Designing a minibinder against a DUF4417 protein

The site considered here, on a DUF4417 domain-containing protein from Sharpea azabuensis, posed a problem of mixed chemistry. Greasy, polar and charged groups lay close together, and a binder had to cover them while making up for the hydrogen bonds they would lose to water.

The target sequence: MFFMPDYSIFGDIQNYENHHRMGRAREVALWLTMENDSIVIPNIAAGSIRDLDYIFDGYEKVKVAGISTKSKLPKREDRELLQATIDEALIRMPALETFVVYDISADNRDADILFSGARENGIKVVIPDNSMKIRNRILKVRRETALVVV

The starting minibinder, 73 residues long: LPPGSTIEIEETLTYDPERDLYRLVFFMEYRSAKGRTLRATLLMVLPEDELDDAYGEAGAILQYAVEEFEASQ

In silico complex, binder last:
């Protein structure tokens, strides 16, 4: 069963990949790949505080991790869990050098608050543009321009 | 993408019935114009209603990986 990627910027759907998977908790699998410019980038997420006990298992050598703020910012409980997840990654992932943050907000204000501890610990925090973030930035400008003109 | 570079992305989607979650794995192989190769594996575990958003997230992560690889040359 394959999901059709209507909005993928890399565009290609390929047949089943035979790489070995190591299943753990909600989102952990480690692909053992060749060391010739190979990297494994886990996506870090926790559904509850209890998940923090195990979602970092096997990530001792991970240098780059993905994490999303999407859907986590409106509710205090979700934001607090996200903050706790980021903070625990800083402890449990000693080789971590970079977070790549999927944030769809028009600006980076909330993400910069959440990742301030990571930056203070020398972790690079990269918040790439994406189609949703661009759209939200355009909508914000239109609202602000309309208020000023009137 | 830089001129003369190539990218291939393979995707697998499997269902975990014990957790009612999907495992979405992207395997990327990027070849630079200079002939160097980057391989990246991205694992995402999500409920069904988050699958559409997963491609935007994967694109951002994998694009960052390619950009850092190019900058390191």
């Amino acid at each position: 069963m394959f999901f059709m990627p209507d909005y993928s910027i890399f565009g290609d759907i390929q047949n089943y990949e035979n790489h070995h998977r190591m299943g753990r908790a909600r989102e952990v699998a480690l692909w053992l790949t060749m060391e010739n410019d190979s990297i494994v980038i886990p996506n870090i997420a926790a559904g509850s505080i209890r998940d923090l006990d195990y979602i970092f298992d096997g990530y001792e050598k991970v240098k780059v991790a993905g994490i999303s703020t999407k859907s986590k910012l409106p509710k205090r409980e979700d934001r607090e869990l996200l903050q706790a997840t980021i903070d625990e990654a800083l402890i449990r992932m000693p080789a971590l050098e970079t977070f790549v943050v999927y944030d769809i907000s028009a600006d980076n204000r909330d993400a910069d608050i959440l990742f301030s501890g990571a930056r203070e610990n020398g972790i690079k925090v990269v918040i790439p543009d994406n189609s949703m973030k661009i759209r939200n930035r355009i909508l914000k400008v239109r609202r602000e321009t309309a208020l000023v003109v009137v | 993408l830089p001129p003369g570079s190539t990218i291939e992305i393979e995707e697998t989607l499997t269902y975990d019935p014990e957790r009612d979650l999907y495992r979405l794995v992207f395997f990327m192989e990027y070849r630079s114009a200079k002939g160097r190769t980057l391989r990246a594996t991205l694992l995402m575990v999500l409920p069904e209603d988050e699958l559409d958003d997963a491609y935007g997230e994967a694109g951002a992560i994998l694009q960052y990986a390619v950009e850092e690889f190019e900058a390191s040359q």

All structures were computed, and every effect on binding was judged from a predicted interface rather than measured. Each mutant was compared with the parent, the best design up to that point. The starting binder could not be placed on the target with confidence.

Mutant 1. Leu38Val + Glu68Asp shifted predicted binding unfavorably. Each substitution shortened a binder side chain by one carbon while keeping its character. Neither parent nor mutant had a reliable pose, so contacts offered no explanation.

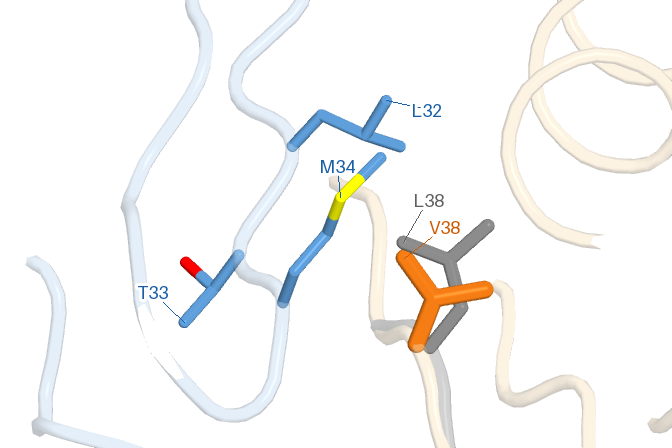
Leu38Val near target Leu32, Thr33 and Met34, with the old binder overlaid on the new pose (old side chain gray, new orange, target residues blue). These views use one predicted model apiece and draw its polar contacts as dashes; the discussion ignores those that don't recur across predictions.

Mutant 2. Leu21Trp + Leu43Phe made the binder a worse predicted partner. Aromatic rings replaced leucines on its second and third strands, but its placement stayed uncertain and the cause unknown. The starting sequence remained the parent.

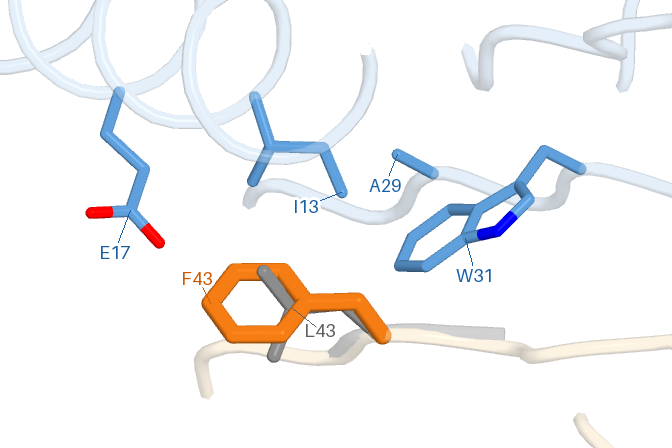
Leu43Phe with target Ile13, Glu17, Ala29 and Trp31, the old binder overlaid on the new pose.

Mutant 3. With Ala40Val + Glu57Lys, the binder was predicted to bind more tightly, and this became the parent. A credible pose emerged. Val40, on the binder's third strand, packed against target Ile41 and made a backbone hydrogen bond to target Ser38, while Lys57, on its helix, lay against target Ser68 and Tyr102. Valine favors strands and lysine offers a long hydrocarbon stem, so either could have helped.

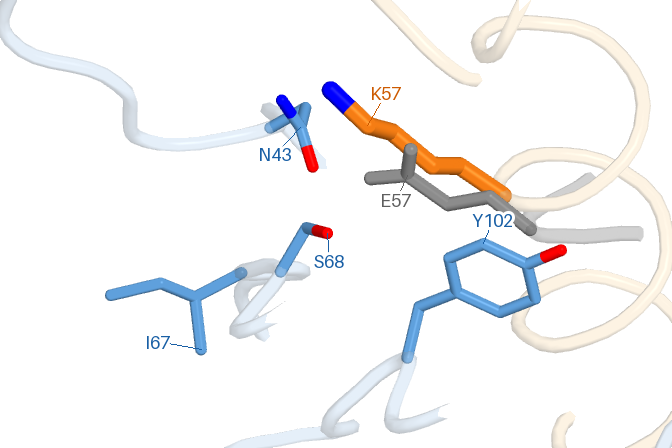
Glu57Lys with target Asn43, Ile67, Ser68 and Tyr102.

Mutant 4. Leu46Val + Val66Ile, placed in the parent, moved computed binding in the wrong direction, and the pose became unreliable. Binder Leu46 had only grazed target Asn43, and Val66 had made no lasting contact. The interface did not explain the loss.

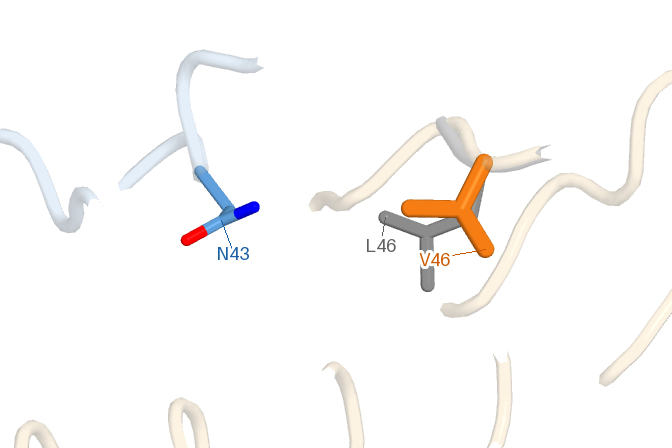
Leu46Val near target Asn43, the mutant overlaid on the earlier pose.

Mutant 5. Leu1Phe + Arg39Glu worsened predicted binding and left no dependable pose. Binder Leu1 had no steady target contact, but Arg39 had packed against and hydrogen-bonded to target Ser38 and paired its backbone with target Ile39. A glutamate might have been repelled by nearby target Asp37, though it was not tested alone.

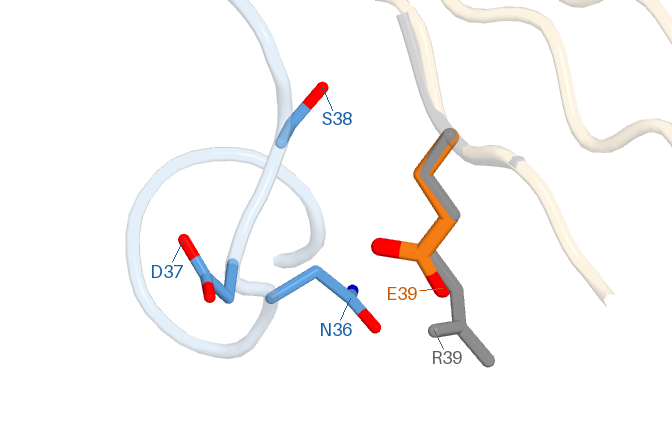
Arg39Glu with target Asn36, Asp37 and Ser38, the mutant overlaid on the earlier pose.

Mutant 6. Once Thr41Ile + Met44Asp was introduced, the binder was expected to bind far more tightly, and both substitutions were kept. Binder Ile41 gave up threonine's hydrogen bonds to target Ser38, but still paired its backbone with target Ile39 and Ile41 and packed on target Val40, a greasy neighbor suited to isoleucine. Binder Asp44 added a hydrogen bond to target Asn43, which methionine had only packed against. As the pose shifted, binder Leu43 reached target Pro42, while binder Arg39 lost its bond to target Ser38 and binder Ile61 left target Gly66. The credit could not be divided.

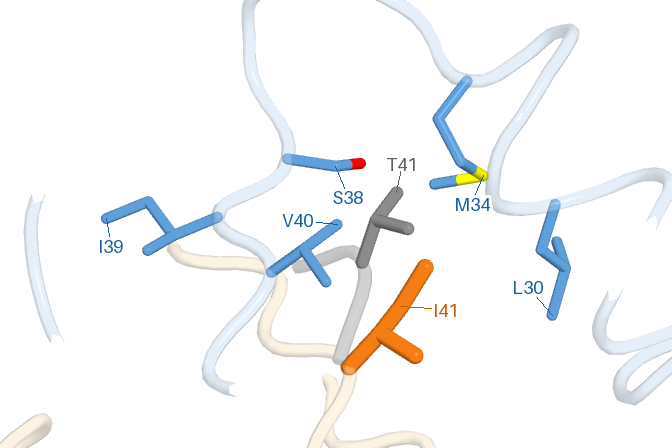
Thr41Ile with target Leu30, Met34, Ser38, Ile39 and Val40.

Mutant 7. Ile41Met + Asp44His shifted predicted binding sharply for the worse. Binder Met41 kept isoleucine's contacts, but His44 lost the hydrogen bond to target Asn43. Binder Leu43 slipped off target Pro42, and new contacts from binder Arg39 and Val40 to target Asp37 and Ile39 evidently did not compensate. The missing bond or the loss of a branched, strand-favoring residue may have been responsible.

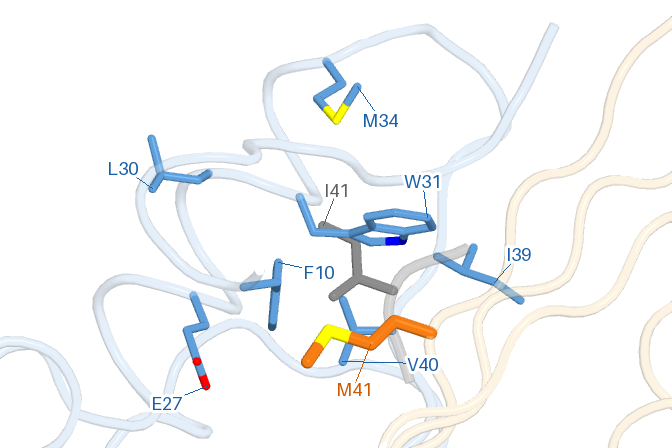
Ile41Met with target residues including Leu30, Met34, Ile39 and Val40.

Mutant 8. Val40Ala + Lys57Gln made modelled binding much worse, leaving no trustworthy pose. Binder Val40 had covered target Ile41, and Lys57 had lain against target Asn43 and Tyr102. Both replacements offered less hydrocarbon for packing, and glutamine also removed a charge. These were the positions changed when a pose first appeared, suggesting that at least one anchored it.

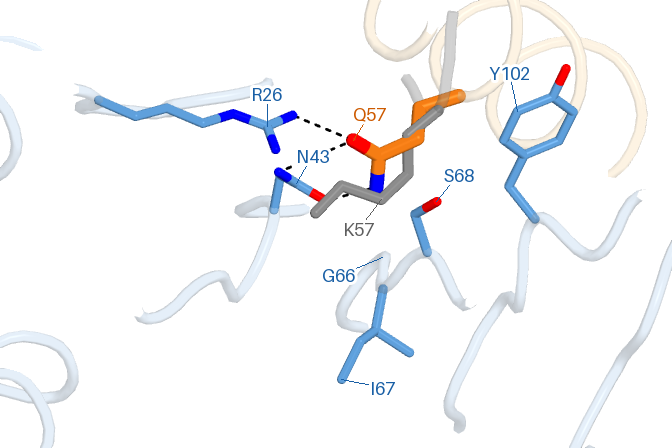
Lys57Gln with target residues including Asn43, Ser68 and Tyr102.

Mutant 9. With Gly56Asn, the binder was predicted to hold the target more tightly, and the mutant became the parent. In the binder's helix, glycine had scarcely reached target Tyr102, whereas asparagine packed against it in an adjusted pose. A side chain probably filled empty space, and removing a flexible glycine may have steadied the helix.

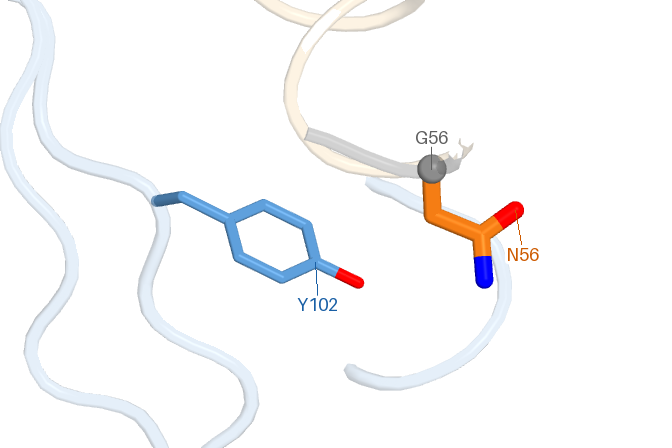
Gly56Asn beside target Tyr102.

Mutant 10. Ile41Pro + Asn56Asp caused a large unfavorable shift in predicted binding, and no confident placement survived. Proline lacks the backbone NH used in strand pairing, so it probably broke binder residue 41's pairing with target Ile39 and Ile41. Asp56 also put a charge where asparagine had packed on target Tyr102, and may have contributed.

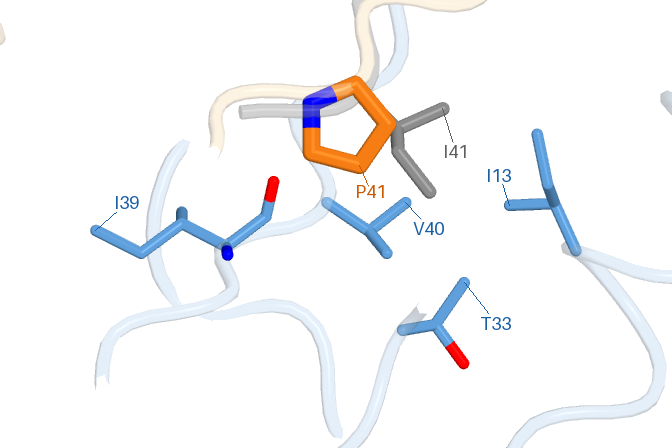
Ile41Pro with target Ile13, Thr33, Ile39 and Val40, the mutant overlaid on the earlier pose.

Mutant 11. Asp44Met + Glu68Asp made the binder a poorer predicted partner. Binder Met44 packed on target Asn43 without aspartate's hydrogen bond. Binder Glu68 had formed a salt bridge with target Lys124, which the shorter aspartate hardly reached. Binder Leu43 and Lys57 also lost links to target Asn43, while gaining packing on target Val40 and Ser68, respectively. The lost polar interactions plausibly outweighed those gains.

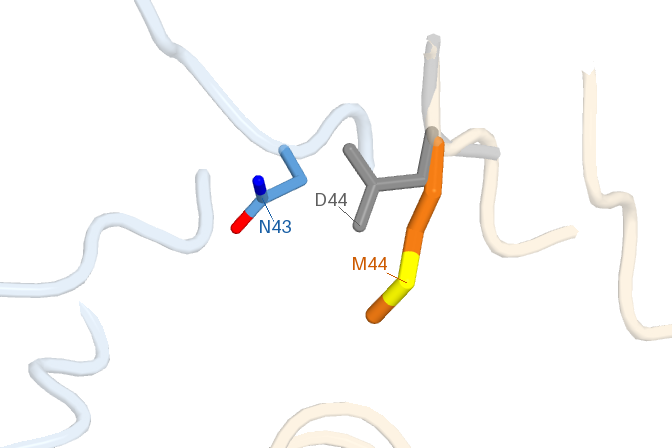
Asp44Met beside target Asn43, the old binder overlaid on the new pose.

Mutant 12. Carrying Val25Gln + Tyr64Ser, the binder was expected to bind far more loosely, and its pose became uncertain. Binder Tyr64 had spread across target Thr98, Val100 and Val126, a surface too broad for serine to cover. Binder Val25 had no steady target contact, though glutamine there could have disturbed the fold.

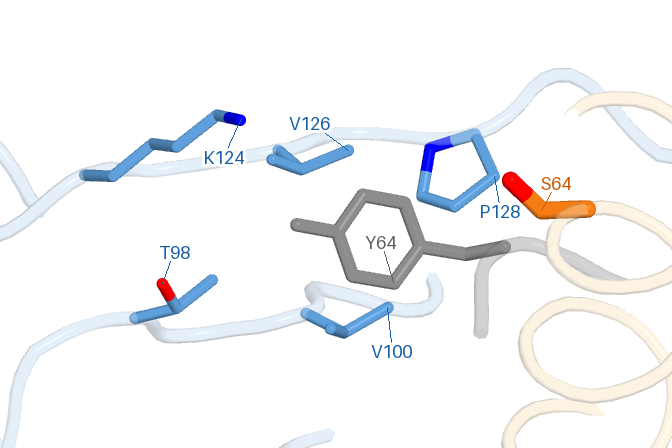
Tyr64Ser with target Thr98, Val100, Lys124, Val126 and Pro128, the mutant overlaid on the earlier pose.

Mutant 13. Arg23His + Ala60Val shifted computed binding favorably and was carried forward. Binder Ala60 had only brushed target Tyr102 and Pro128, while the larger valine packed against both and against Asn130. His23, on the binder's second strand, gave up arginine's contact with target Phe10. The new pose also brought binder Arg19 onto target Tyr54 and binder Leu43 onto target Val40. Better filling by valine was a plausible cause, but was not isolated.

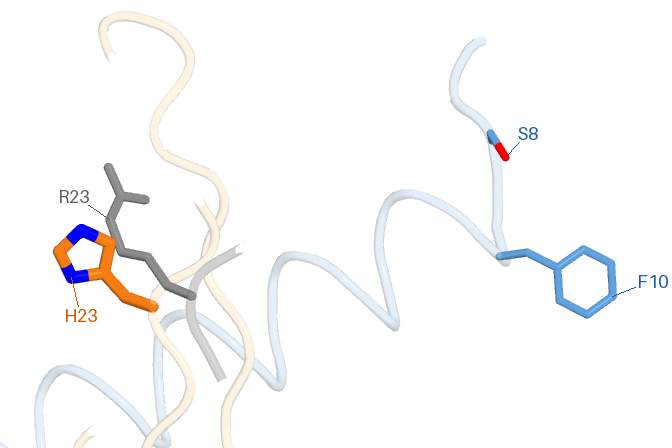
Arg23His near target Ser8 and Phe10.

Mutant 14. Leu43Ala + Lys57Met greatly worsened predicted binding. Binder Leu43 had packed on target Val40 and Pro42 and made backbone hydrogen bonds with target Ile41 and Asn43. Alanine retained only glancing contact as the pose moved. Binder Met57 added target Gly66, Ile67 and Ser68 to lysine's contacts, but broader packing there apparently could not offset a loosened strand, the lost charge, or both.

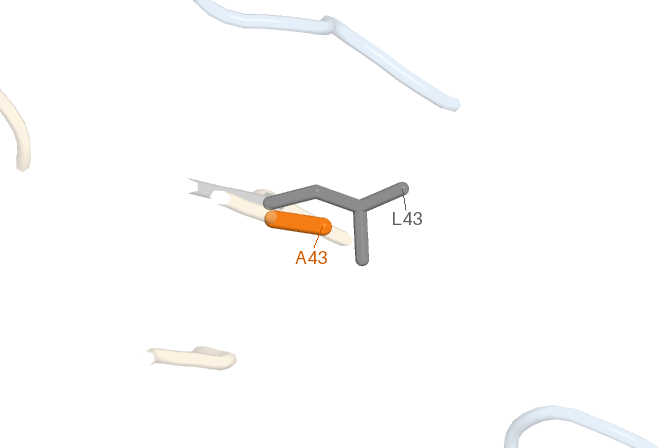
Leu43Ala, the old binder overlaid on the new pose, with no target residue close enough to draw.

Mutant 15. With Leu43Phe + Glu68Phe, the binder was modelled to bind much more loosely. Binder Phe43 kept leucine's contacts and added target Tyr59, but Phe68 could not form a salt bridge and barely met target Lys124. Binder Arg19 also left target Tyr54. The lost charge pair was a likely cause, although the ring at 43 may have forced a poorer pose.

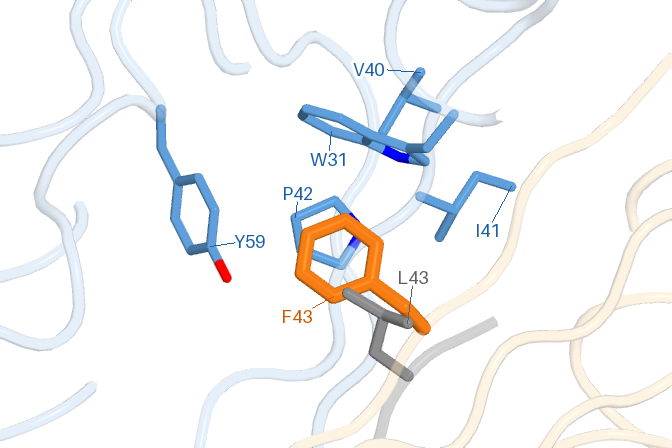
Leu43Phe with target Trp31, Val40, Ile41, Pro42 and Tyr59.

Mutant 16. Tyr64Ser alone moved predicted binding strongly for the worse. Binder Ser64 packed only on target Pro128, abandoning Thr98, Val100 and Val126, and binder Leu43 lost a backbone hydrogen bond to target Asn43 as the pose shifted. This isolated the tyrosine's importance, presumably as a broad cover for that largely nonpolar patch.

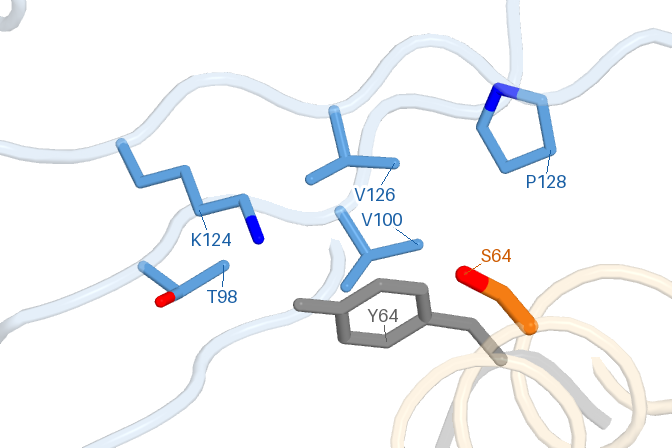
Tyr64Ser with target Thr98, Val100, Lys124, Val126 and Pro128.

Mutant 17. Leu13Val made no appreciable difference to predicted binding, and the parent was retained. Although the pose moved, neither side chain on the binder's first strand made steady contact with the target.

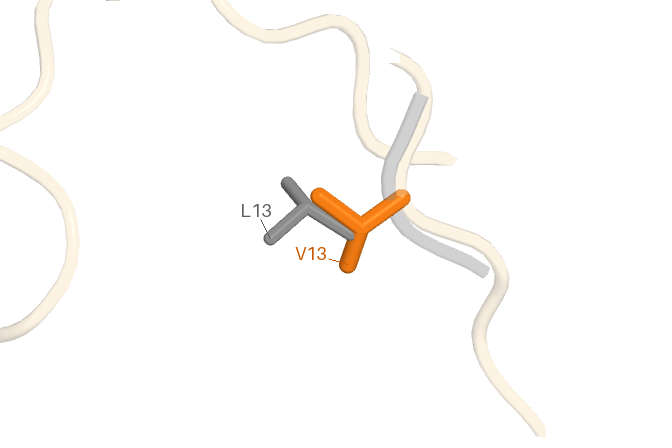
Leu13Val, the old binder overlaid on the new pose, with no target residue near enough to show.

The best design was mutant 13, which had a confidently modelled interface and far better predicted binding than the start. It carried Arg23His + Ala40Val + Thr41Ile + Met44Asp + Gly56Asn + Glu57Lys + Ala60Val.

Its sequence: LPPGSTIEIEETLTYDPERDLYHLVFFMEYRSAKGRTLRVILLDVLPEDELDDAYNKAGVILQYAVEEFEASQ

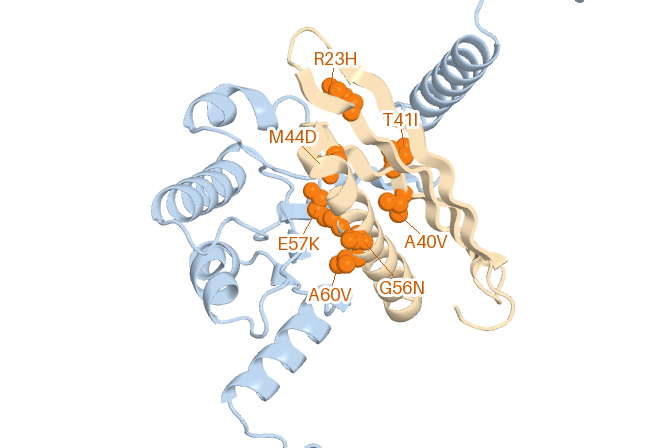
The final complex, with the target pale blue, the binder pale orange and side chains that differ from the start as orange spheres.

The predictions favored a binder that paired a strand with target residues 39 to 43 and laid a helix over the neighboring sheet. On the strand, binder positions 39, 41 and 43 supplied backbone hydrogen bonds, with hydrophobic Leu38, Val40, Ile41, Leu42 and Leu43 providing packing. Aspartate was preferred at 44, although its hydrogen bond to target Asn43 was absent from the final model.

On the binder's helix, the clearest need was a large side chain at 64, with tyrosine covering target Thr98, Val100 and Val126. Lys57 and Val60 packed around target Tyr102, Ile61 met target Ile41 and Val100, and asparagine outperformed glycine at 56. Acidic binder residues, Asp53 and Glu68, paired with target Lys70 and Lys124.

The predictions argued most directly against serine at binder position 64. From paired substitutions, and so less certainly, they also disfavored proline in the pairing strand, alanine at 40 or 43, glutamate at 39, and a shorter or uncharged residue at 68.